# Substitutions in a nanobody against a MoaF-related protein

The target is a MoaF-related domain-containing protein from *Nocardia*.

Target sequence: MTDAALPRPAAGWSARLYSTEERGSSMALRVFGSRFLAYMDDYVAALGYESEFRLTITVLEGADAGRRETVEIAMVELRPGLFFNTWRERCGTVVMQIADFPNGVVRAVFVPAGGEAVIRSGTLRLLGTDRDD

Starting nanobody, numbered sequentially along the chain: QVQLQESGGGLVQPGGSLRLSCAASGLISSKDMSSWYRQAPGKERELVATTIPEIGRTQYADSVKGRFTISRDNAKNTVSLQMNSLKPEDTAVYYCNLIRFRGTRDDNYWGQGTQVTVSS

Modelled complex:
Amino acid sequence: MTDAALPRPAAGWSARLYSTEERGSSMALRVFGSRFLAYMDDYVAALGYESEFRLTITVLEGADAGRRETVEIAMVELRPGLFFNTWRERCGTVVMQIADFPNGVVRAVFVPAGGEAVIRSGTLRLLGTDRDD
Amino acid sequence: QVQLQESGGGLVQPGGSLRLSCAASGLISSKDMSSWYRQAPGKERELVATTIPEIGRTQYADSVKGRFTISRDNAKNTVSLQMNSLKPEDTAVYYCNLIRFRGTRDDNYWGQGTQVTVSS
């Protein structure tokens, strides 16, 4: 049988598998309960990963600066710290994101309603965690 | 809880300057996002300027770029907006906004607003 080697996590499952507090490794990297700054080609946003189903976006720089919204996100951990994420924004744009949190890199495809897909690349920098606040 | 109070609004002639100040009732972190918004009668509230000192980034609306400067004084817990070369189109109620990032949750604070009128 040639099924994929990585299991897909159930709701809430990847938060437990990824938390460094439960693994005894570095406490510097937690995705769930953390907010990251995404420095993208043409904008900067703060991305708060509240849970594996909930993301809050605050745009800090760019055409949509000041926009703040909470979306339902679907997150799949492909390898430790490497995620494939997708969500829909209020304007209808669908975002598909590959985020490598340990290495601080991100690439995303933005598909606007009725428009062409745009690929953006950038970096991720930890802004804060729920436990530090 | 943070309470925000704007001051410095008033009547000014075109070409003049005003400095708005926003006093916060508690300590402001370098990670807090500070913004000024404005709302003219019959129009939607619009972003004027925003800054988050932790990342060293500041954004201005195109209509005010080069004329307005947002700044923060963390020792005095204040956020300021220096407005130069004022135009009648800048007439609005100006609001101070602070978003405090508490991990993945945030607190969103607004002031009561201060009126700026640019008129001959």

All structures and effects on binding described here are computed, and none has been tested by experiment.

## R57→H

R57, in the nanobody's CDR2, forms a salt bridge with target E61. Replacing it with histidine is predicted to be strongly deleterious, and the variant has no reliable docked structure. Histidine is shorter and mostly uncharged at neutral pH, so it probably cannot maintain the ion pair. The starting design is kept.

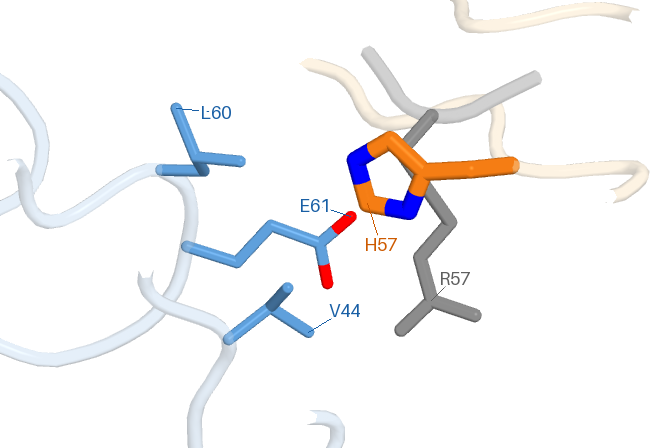
R57→H near target V44, L60 and E61, with the old side chain in gray, the new one in orange and target residues in blue. Throughout, dashed lines are the polar contacts of just the one model drawn; a bond that most other predictions lack is treated as absent in the text.

## I55→F

Nearby in CDR2, I55 rests against L37 on a target strand. With phenylalanine here, the nanobody is expected to be a much weaker binder, and its placement on the target becomes uncertain. Both side chains are hydrophobic, which suggests that the ring's size or shape is the difficulty. I55 stays.

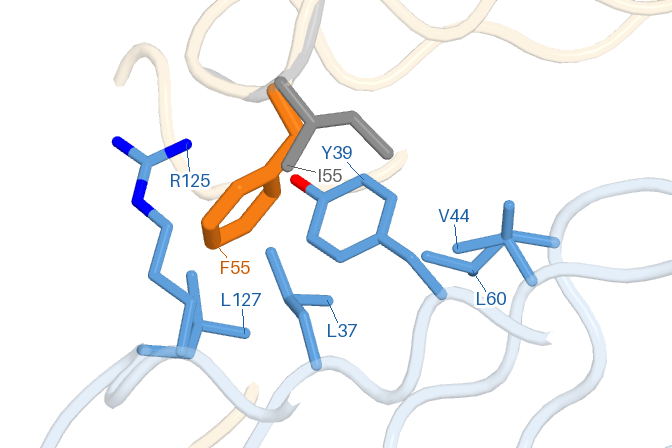
I55→F with target L37, Y39, V44 and L60.

## I52→F

Another CDR2 isoleucine, I52, lies against target L60. Its substitution by phenylalanine is predicted to be strongly beneficial.

F52 keeps the L60 contact. The binder's I55 and F101 now reach L60 too, and its E54 meets target L127, although its Q59 loses touch with target A65. The larger ring appears to consolidate a hydrophobic cluster around L60. This variant becomes the best design so far.

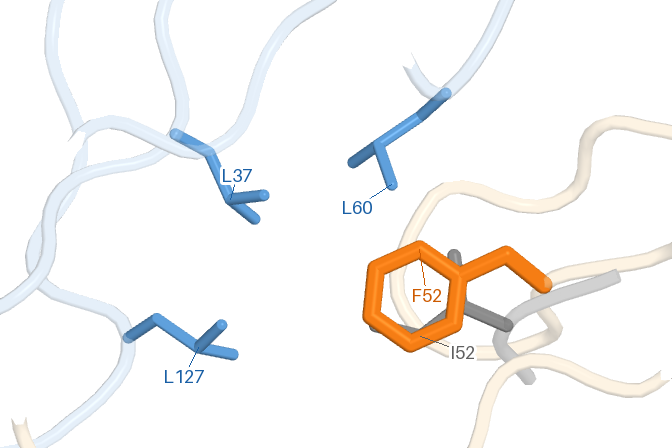
I52→F with target L37, L60 and L127.

## G103→D

G103, in CDR3, hydrogen-bonds to target R35 through its backbone. Aspartate at this position is predicted to be deleterious.

D103 retains that bond and adds others to target T129, D130 and D132, while the backbones of binder R102 and R105 also engage R35. However, binder F101 leaves target T58 and L60, binder K31 loses its hydrogen bond to the target's L127 backbone, and binder D106 sits near the like-charged target E50. The new bonds seem not to repay these costs, and glycine is retained.

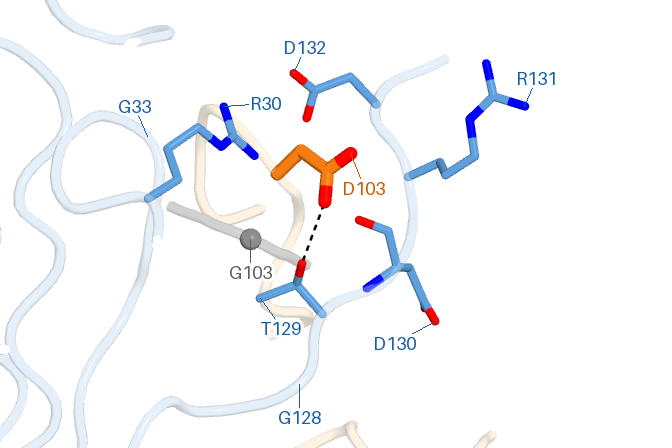
G103→D with target T129, D130, R131 and D132.

## I55→V and F101→Y

This variant shortens I55, which now touches target L37, Y39, V44 and L60. It also adds a hydroxyl to F101, a CDR3 residue nestled among target R35, A46, T58, L60 and L127.

The pair is predicted to be strongly deleterious, leaving no dependable model of the complex. Valine may underfill its site, or the hydroxyl may be buried without a partner, but the two effects cannot be separated. Neither substitution is kept.

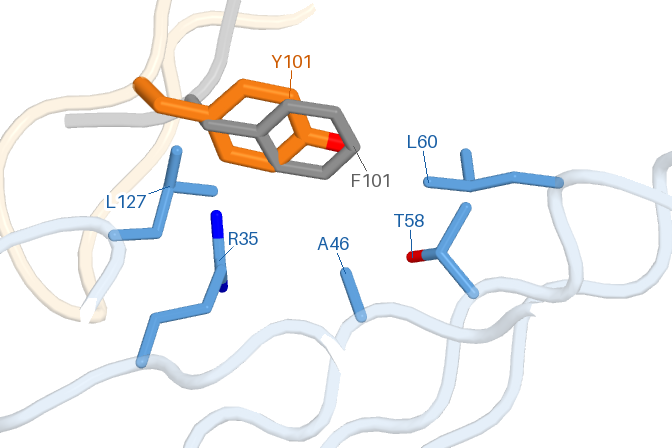
F101→Y with target R35, A46, T58, L60 and L127.

## E54→D and T104→Y

In CDR2, E54 forms a salt bridge and a backbone hydrogen bond with target R125, and touches L127. In CDR3, T104 fits against target G33, S34, G48, E50 and D130, with hydrogen bonds to R35 and D130.

A variant with aspartate and tyrosine at these respective positions is expected to be a much weaker binder. Its binding mode is unresolved. The shorter acid might reach R125 poorly, and tyrosine might be too large for threonine's niche. Both are discarded.

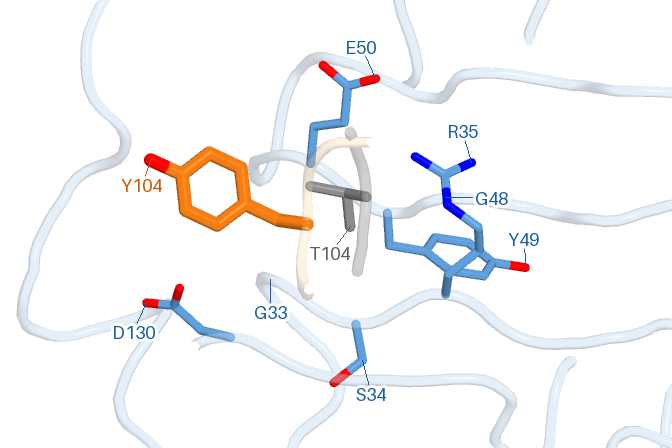
T104→Y with target G33, S34, R35, G48, E50 and D130.

## I55→L and R105→H

Leucine moves the branch point of I55, which contacts target L37, Y39, V44 and L60. Histidine replaces R105, a CDR3 residue paired with target D130. Together, the substitutions are predicted to be deleterious.

L55 reaches only L37 and Y39, while H105 merely grazes R35 and D130. Binder K31 also stops resting on target L127. Poorer hydrophobic fit or the missing salt bridge could be responsible, and the best design so far is unchanged.

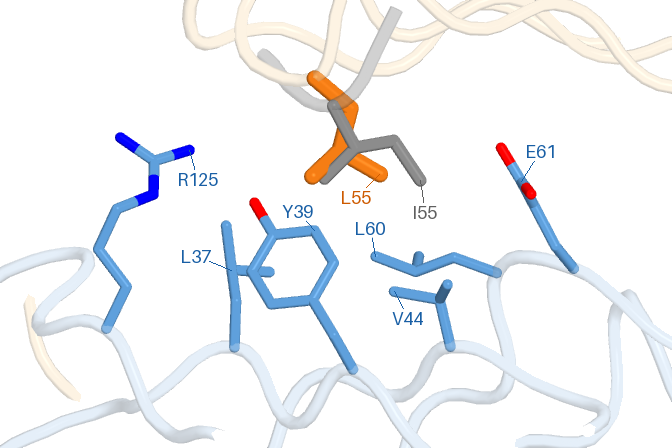
I55→L with target L37, Y39, V44 and L60.

## G103→V

Valine puts a branched, nonpolar side chain on G103, whose backbone bonds to target R35. The predicted effect is strongly deleterious, and the variant cannot be placed on the target with confidence. Since aspartate also scores as a setback, the loop may need glycine's small size or backbone freedom. G103 remains.

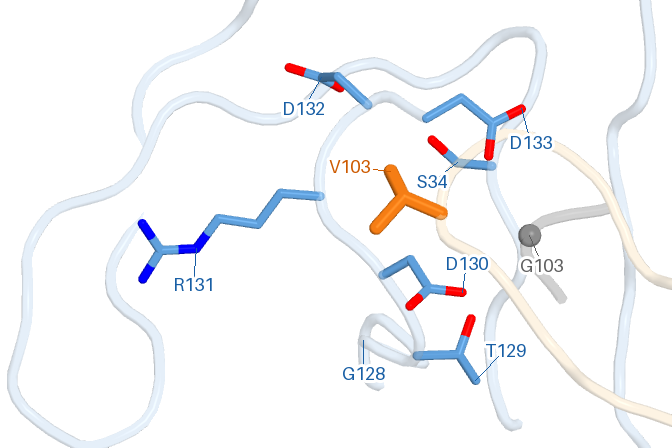
G103→V with target S34, G128, T129 and D130.

## I55→E

Here glutamate replaces the isoleucine lying against target L37, Y39, V44 and L60. The variant is expected to be a much weaker binder, with no well-defined bound arrangement. A carboxylate on this largely nonpolar patch would probably shed water with little compensation. Isoleucine is retained.

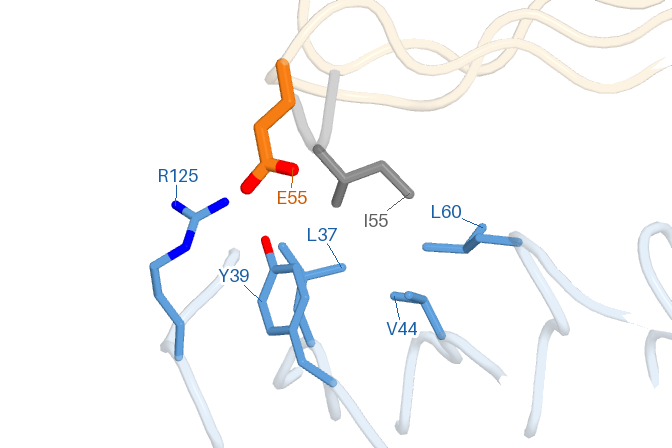
I55→E with target L37, Y39, V44 and L60.

## F101→D and R105→K

Two CDR3 residues change: F101, which contacts target R35, A46, T58, L60 and L127, and R105, which forms a salt bridge with target D130. The combination is predicted to be strongly deleterious and yields no trustworthy complex.

Lysine preserves the positive charge, whereas aspartate trades a broad hydrophobic ring for a small acid. F101→D is therefore the likelier cause on chemical grounds, though it is not tested alone. Neither is carried forward.

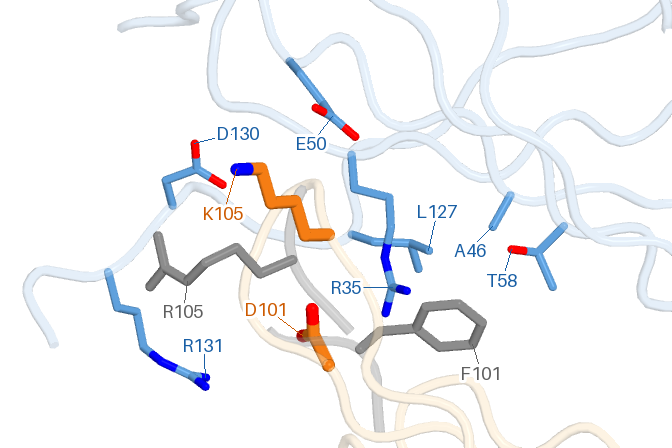
F101→D and R105→K with target R35, A46, T58, L127 and D130.

## M33→F and N108→D

M33, in CDR1, touches target L60, while N108, in CDR3, has no consistent target contact. With phenylalanine at 33 and aspartate at 108, the nanobody is expected to be a stronger binder.

F33 maintains the L60 contact, and D108 lies against target R68 and forms a salt bridge with it. Binder I55 no longer reaches L60. The gain could come from the new ion pair, from a more rigid side chain on L60, or from both. The two substitutions join F52 in the best design so far.

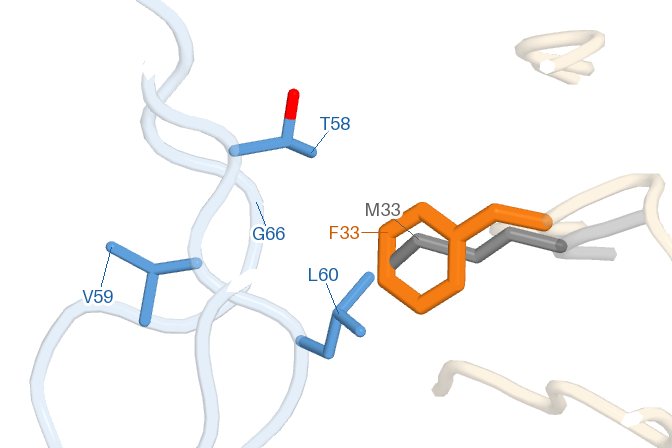
M33→F with target T58, V59, L60 and G66.

## I99→M and D106→L

Within CDR3, I99 only brushes target T58 and R68, whereas D106 forms salt bridges with target R35 and R68. Changing them to methionine and leucine, respectively, is predicted to be strongly deleterious. No convincing docked structure emerges.

Leucine offers the two arginines neither charge nor hydrogen bonds, which is one plausible explanation. Methionine may also disturb the loop. Both substitutions are dropped.

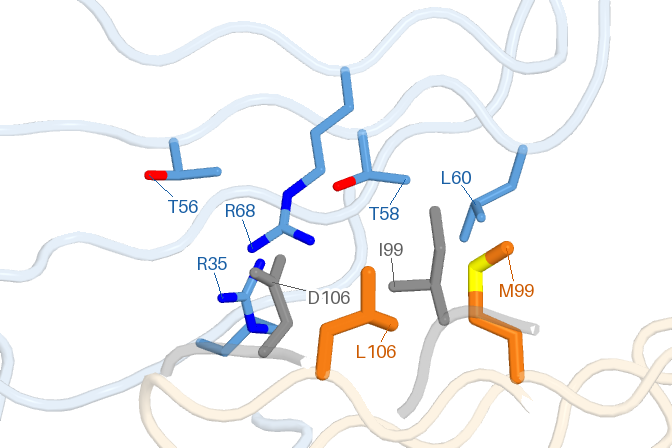
I99→M and D106→L with target R35, T56, T58 and R68.

## F52→G

Glycine removes the CDR2 ring that spans target L60 and L127. A much weaker binder is expected, and its position on the target is undetermined. The substitution probably leaves a gap in the hydrophobic cluster and may loosen the loop. This agrees with the predicted advantage of phenylalanine over the smaller isoleucine, and F52 stays.

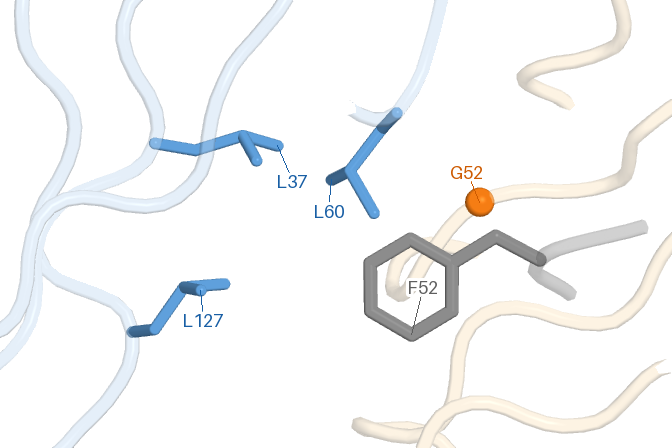
F52→G with target L37, L60 and L127.

## I99→P

Proline replaces I99, which has only marginal contact with target T58 and R68. This is predicted to be strongly deleterious, with no credible bound model. Such light contacts do not explain the result. Proline restricts the backbone and lacks an amide hydrogen, so it may distort the base of CDR3. I99 is kept.

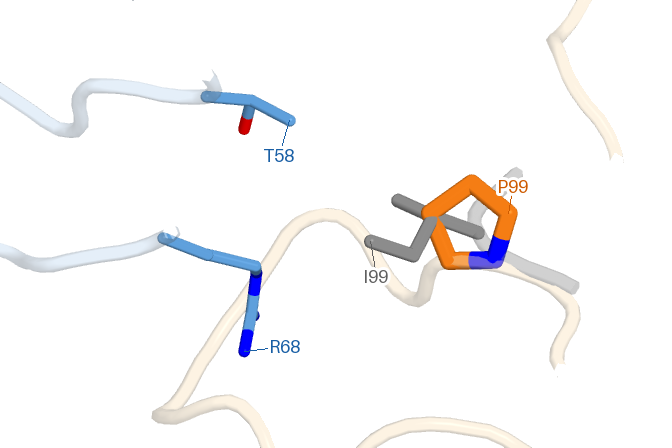
I99→P with target T58 and R68.

## F101→W and T104→K

Both substitutions enlarge CDR3 side chains. F101 sits among target R35, A46, T58, L60 and L127. T104 contacts target G33, S34, G48, Y49, E50 and D130, and hydrogen-bonds to R35 and D130.

The variant is expected to be a much weaker binder, and the modeling settles on no reliable arrangement. Although lysine could complement the nearby acids, either new residue may be too large for its site. The best design so far stands.

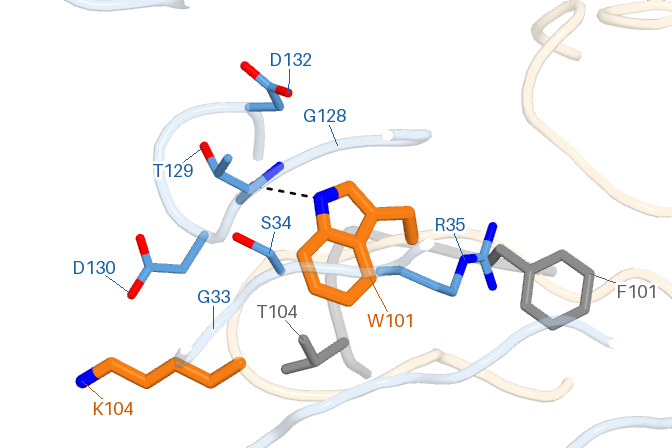
F101→W and T104→K with target G33, S34, R35 and D130.

## T50→I

The binder's T50, in CDR2, makes only glancing contact with target L60. Isoleucine here is predicted to be deleterious.

I50 skims target V59, L60, A65 and G66 without settling firmly against any of them. Meanwhile, binder F101 loses its L60 contact and binder G103 loses a backbone hydrogen bond to target D133. The extra bulk may shift the nanobody enough to loosen CDR3, so threonine is retained.

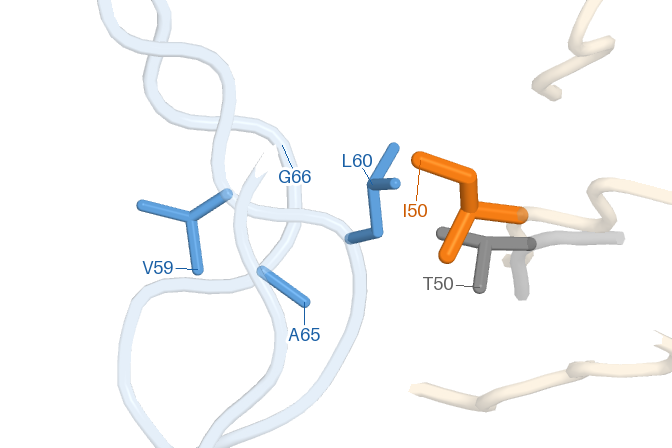
T50→I with target V59, L60, A65 and G66.

## D106→Q

Glutamine removes the charge of D106, the CDR3 residue that forms salt bridges with target R35 and R68. The substitution is predicted to be beneficial.

Q106 hydrogen-bonds to target R35 and T58. Target R68 gains hydrogen bonds from the binder's framework Y37 and CDR3 N97, along with firmer contact from I99. With binder D108 already supplying a countercharge to R68, a longer, neutral polar residue may allow a better network than a second acid does. This variant becomes the best design so far.

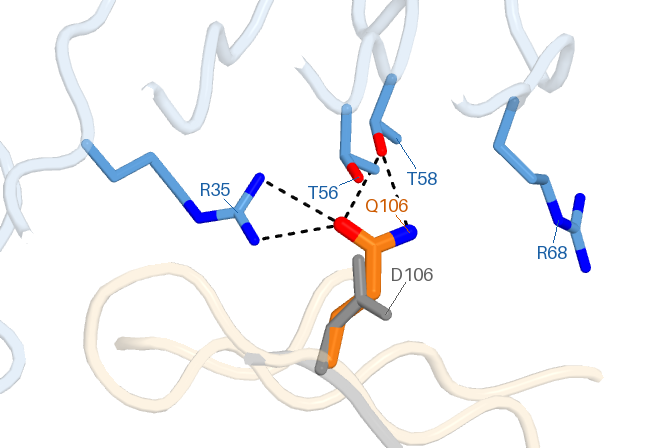
D106→Q with target R35, T56, T58 and R68.

## I55→L and G103→R

Leucine replaces I55, which at this stage touches target L37. Arginine replaces G103, whose backbone bonds to target R35 and D133. The predicted result is a much weaker binder.

L55 contacts target L37 and Y39. R103 forms salt bridges with target D130 and D133, touches T129 and keeps a backbone bond to R35, but approaches the positively charged R30. Although binder Q106 gains contact with R35, F101 loses R35 and T58, and K31 loses its bond to the L127 backbone. Similar losses follow G103→D, suggesting that a side chain here displaces the loop, though L55 may contribute. Neither substitution is kept.

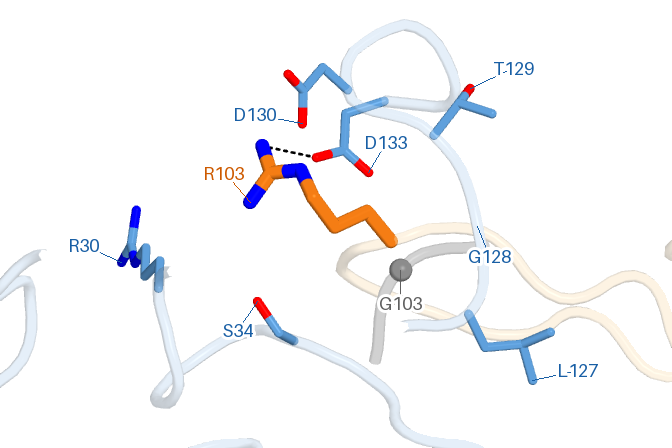
G103→R with target R30, L127, T129, D130 and D133.

## The resulting design

The best design overall carries M33→F, I52→F, D106→Q and N108→D. It has a confidently modeled interface and is expected to be a much stronger binder than the starting nanobody.

Final sequence: QVQLQESGGGLVQPGGSLRLSCAASGLISSKDFSSWYRQAPGKERELVATTFPEIGRTQYADSVKGRFTISRDNAKNTVSLQMNSLKPEDTAVYYCNLIRFRGTRQDDYWGQGTQVTVSS

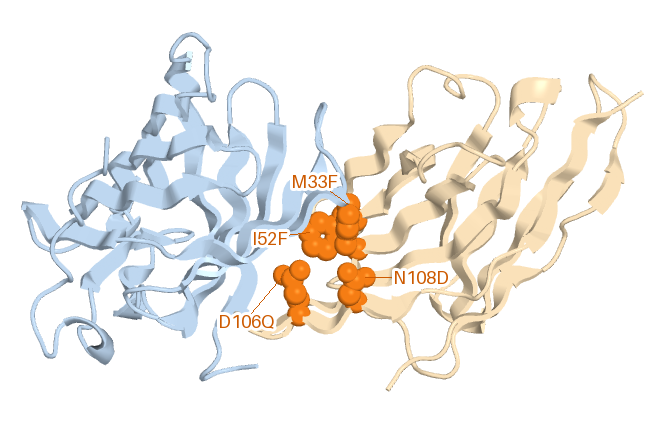
The final complex, with the target in pale blue, the binder in pale orange and side chains that differ from the start as orange spheres.

## What the target wants from a binder

The predictions favor hydrophobic coverage of target L60 and L127. Binder F52 and F101 touch both, and F33 adds to the contact with L60. The clearest single gain comes from phenylalanine at 52. Beside this cluster, target L37 is best served by isoleucine at 55, where both an aromatic ring and an acid fare poorly.

Around that center, the favored design pairs charges: binder R57 with target E61, E54 with R125, D108 with R68, and K31 with D133. At 106, a neutral amide that bonds to target R35 and T58 is preferred to aspartate.

In CDR3, the models favor glycine at 103 and retain threonine at 104, allowing close backbone hydrogen bonding to target R35 and the D130–D133 region. Every variant that alters F101 or T104 is predicted to be much weaker, though each carries a second substitution.

The predictions argue against adding a side chain at 103, proline at 99, isoleucine at 50, histidine at 57 and removal of the ring at 52. New polar contacts appear to be a poor trade when they come with looser hydrophobic packing by F101.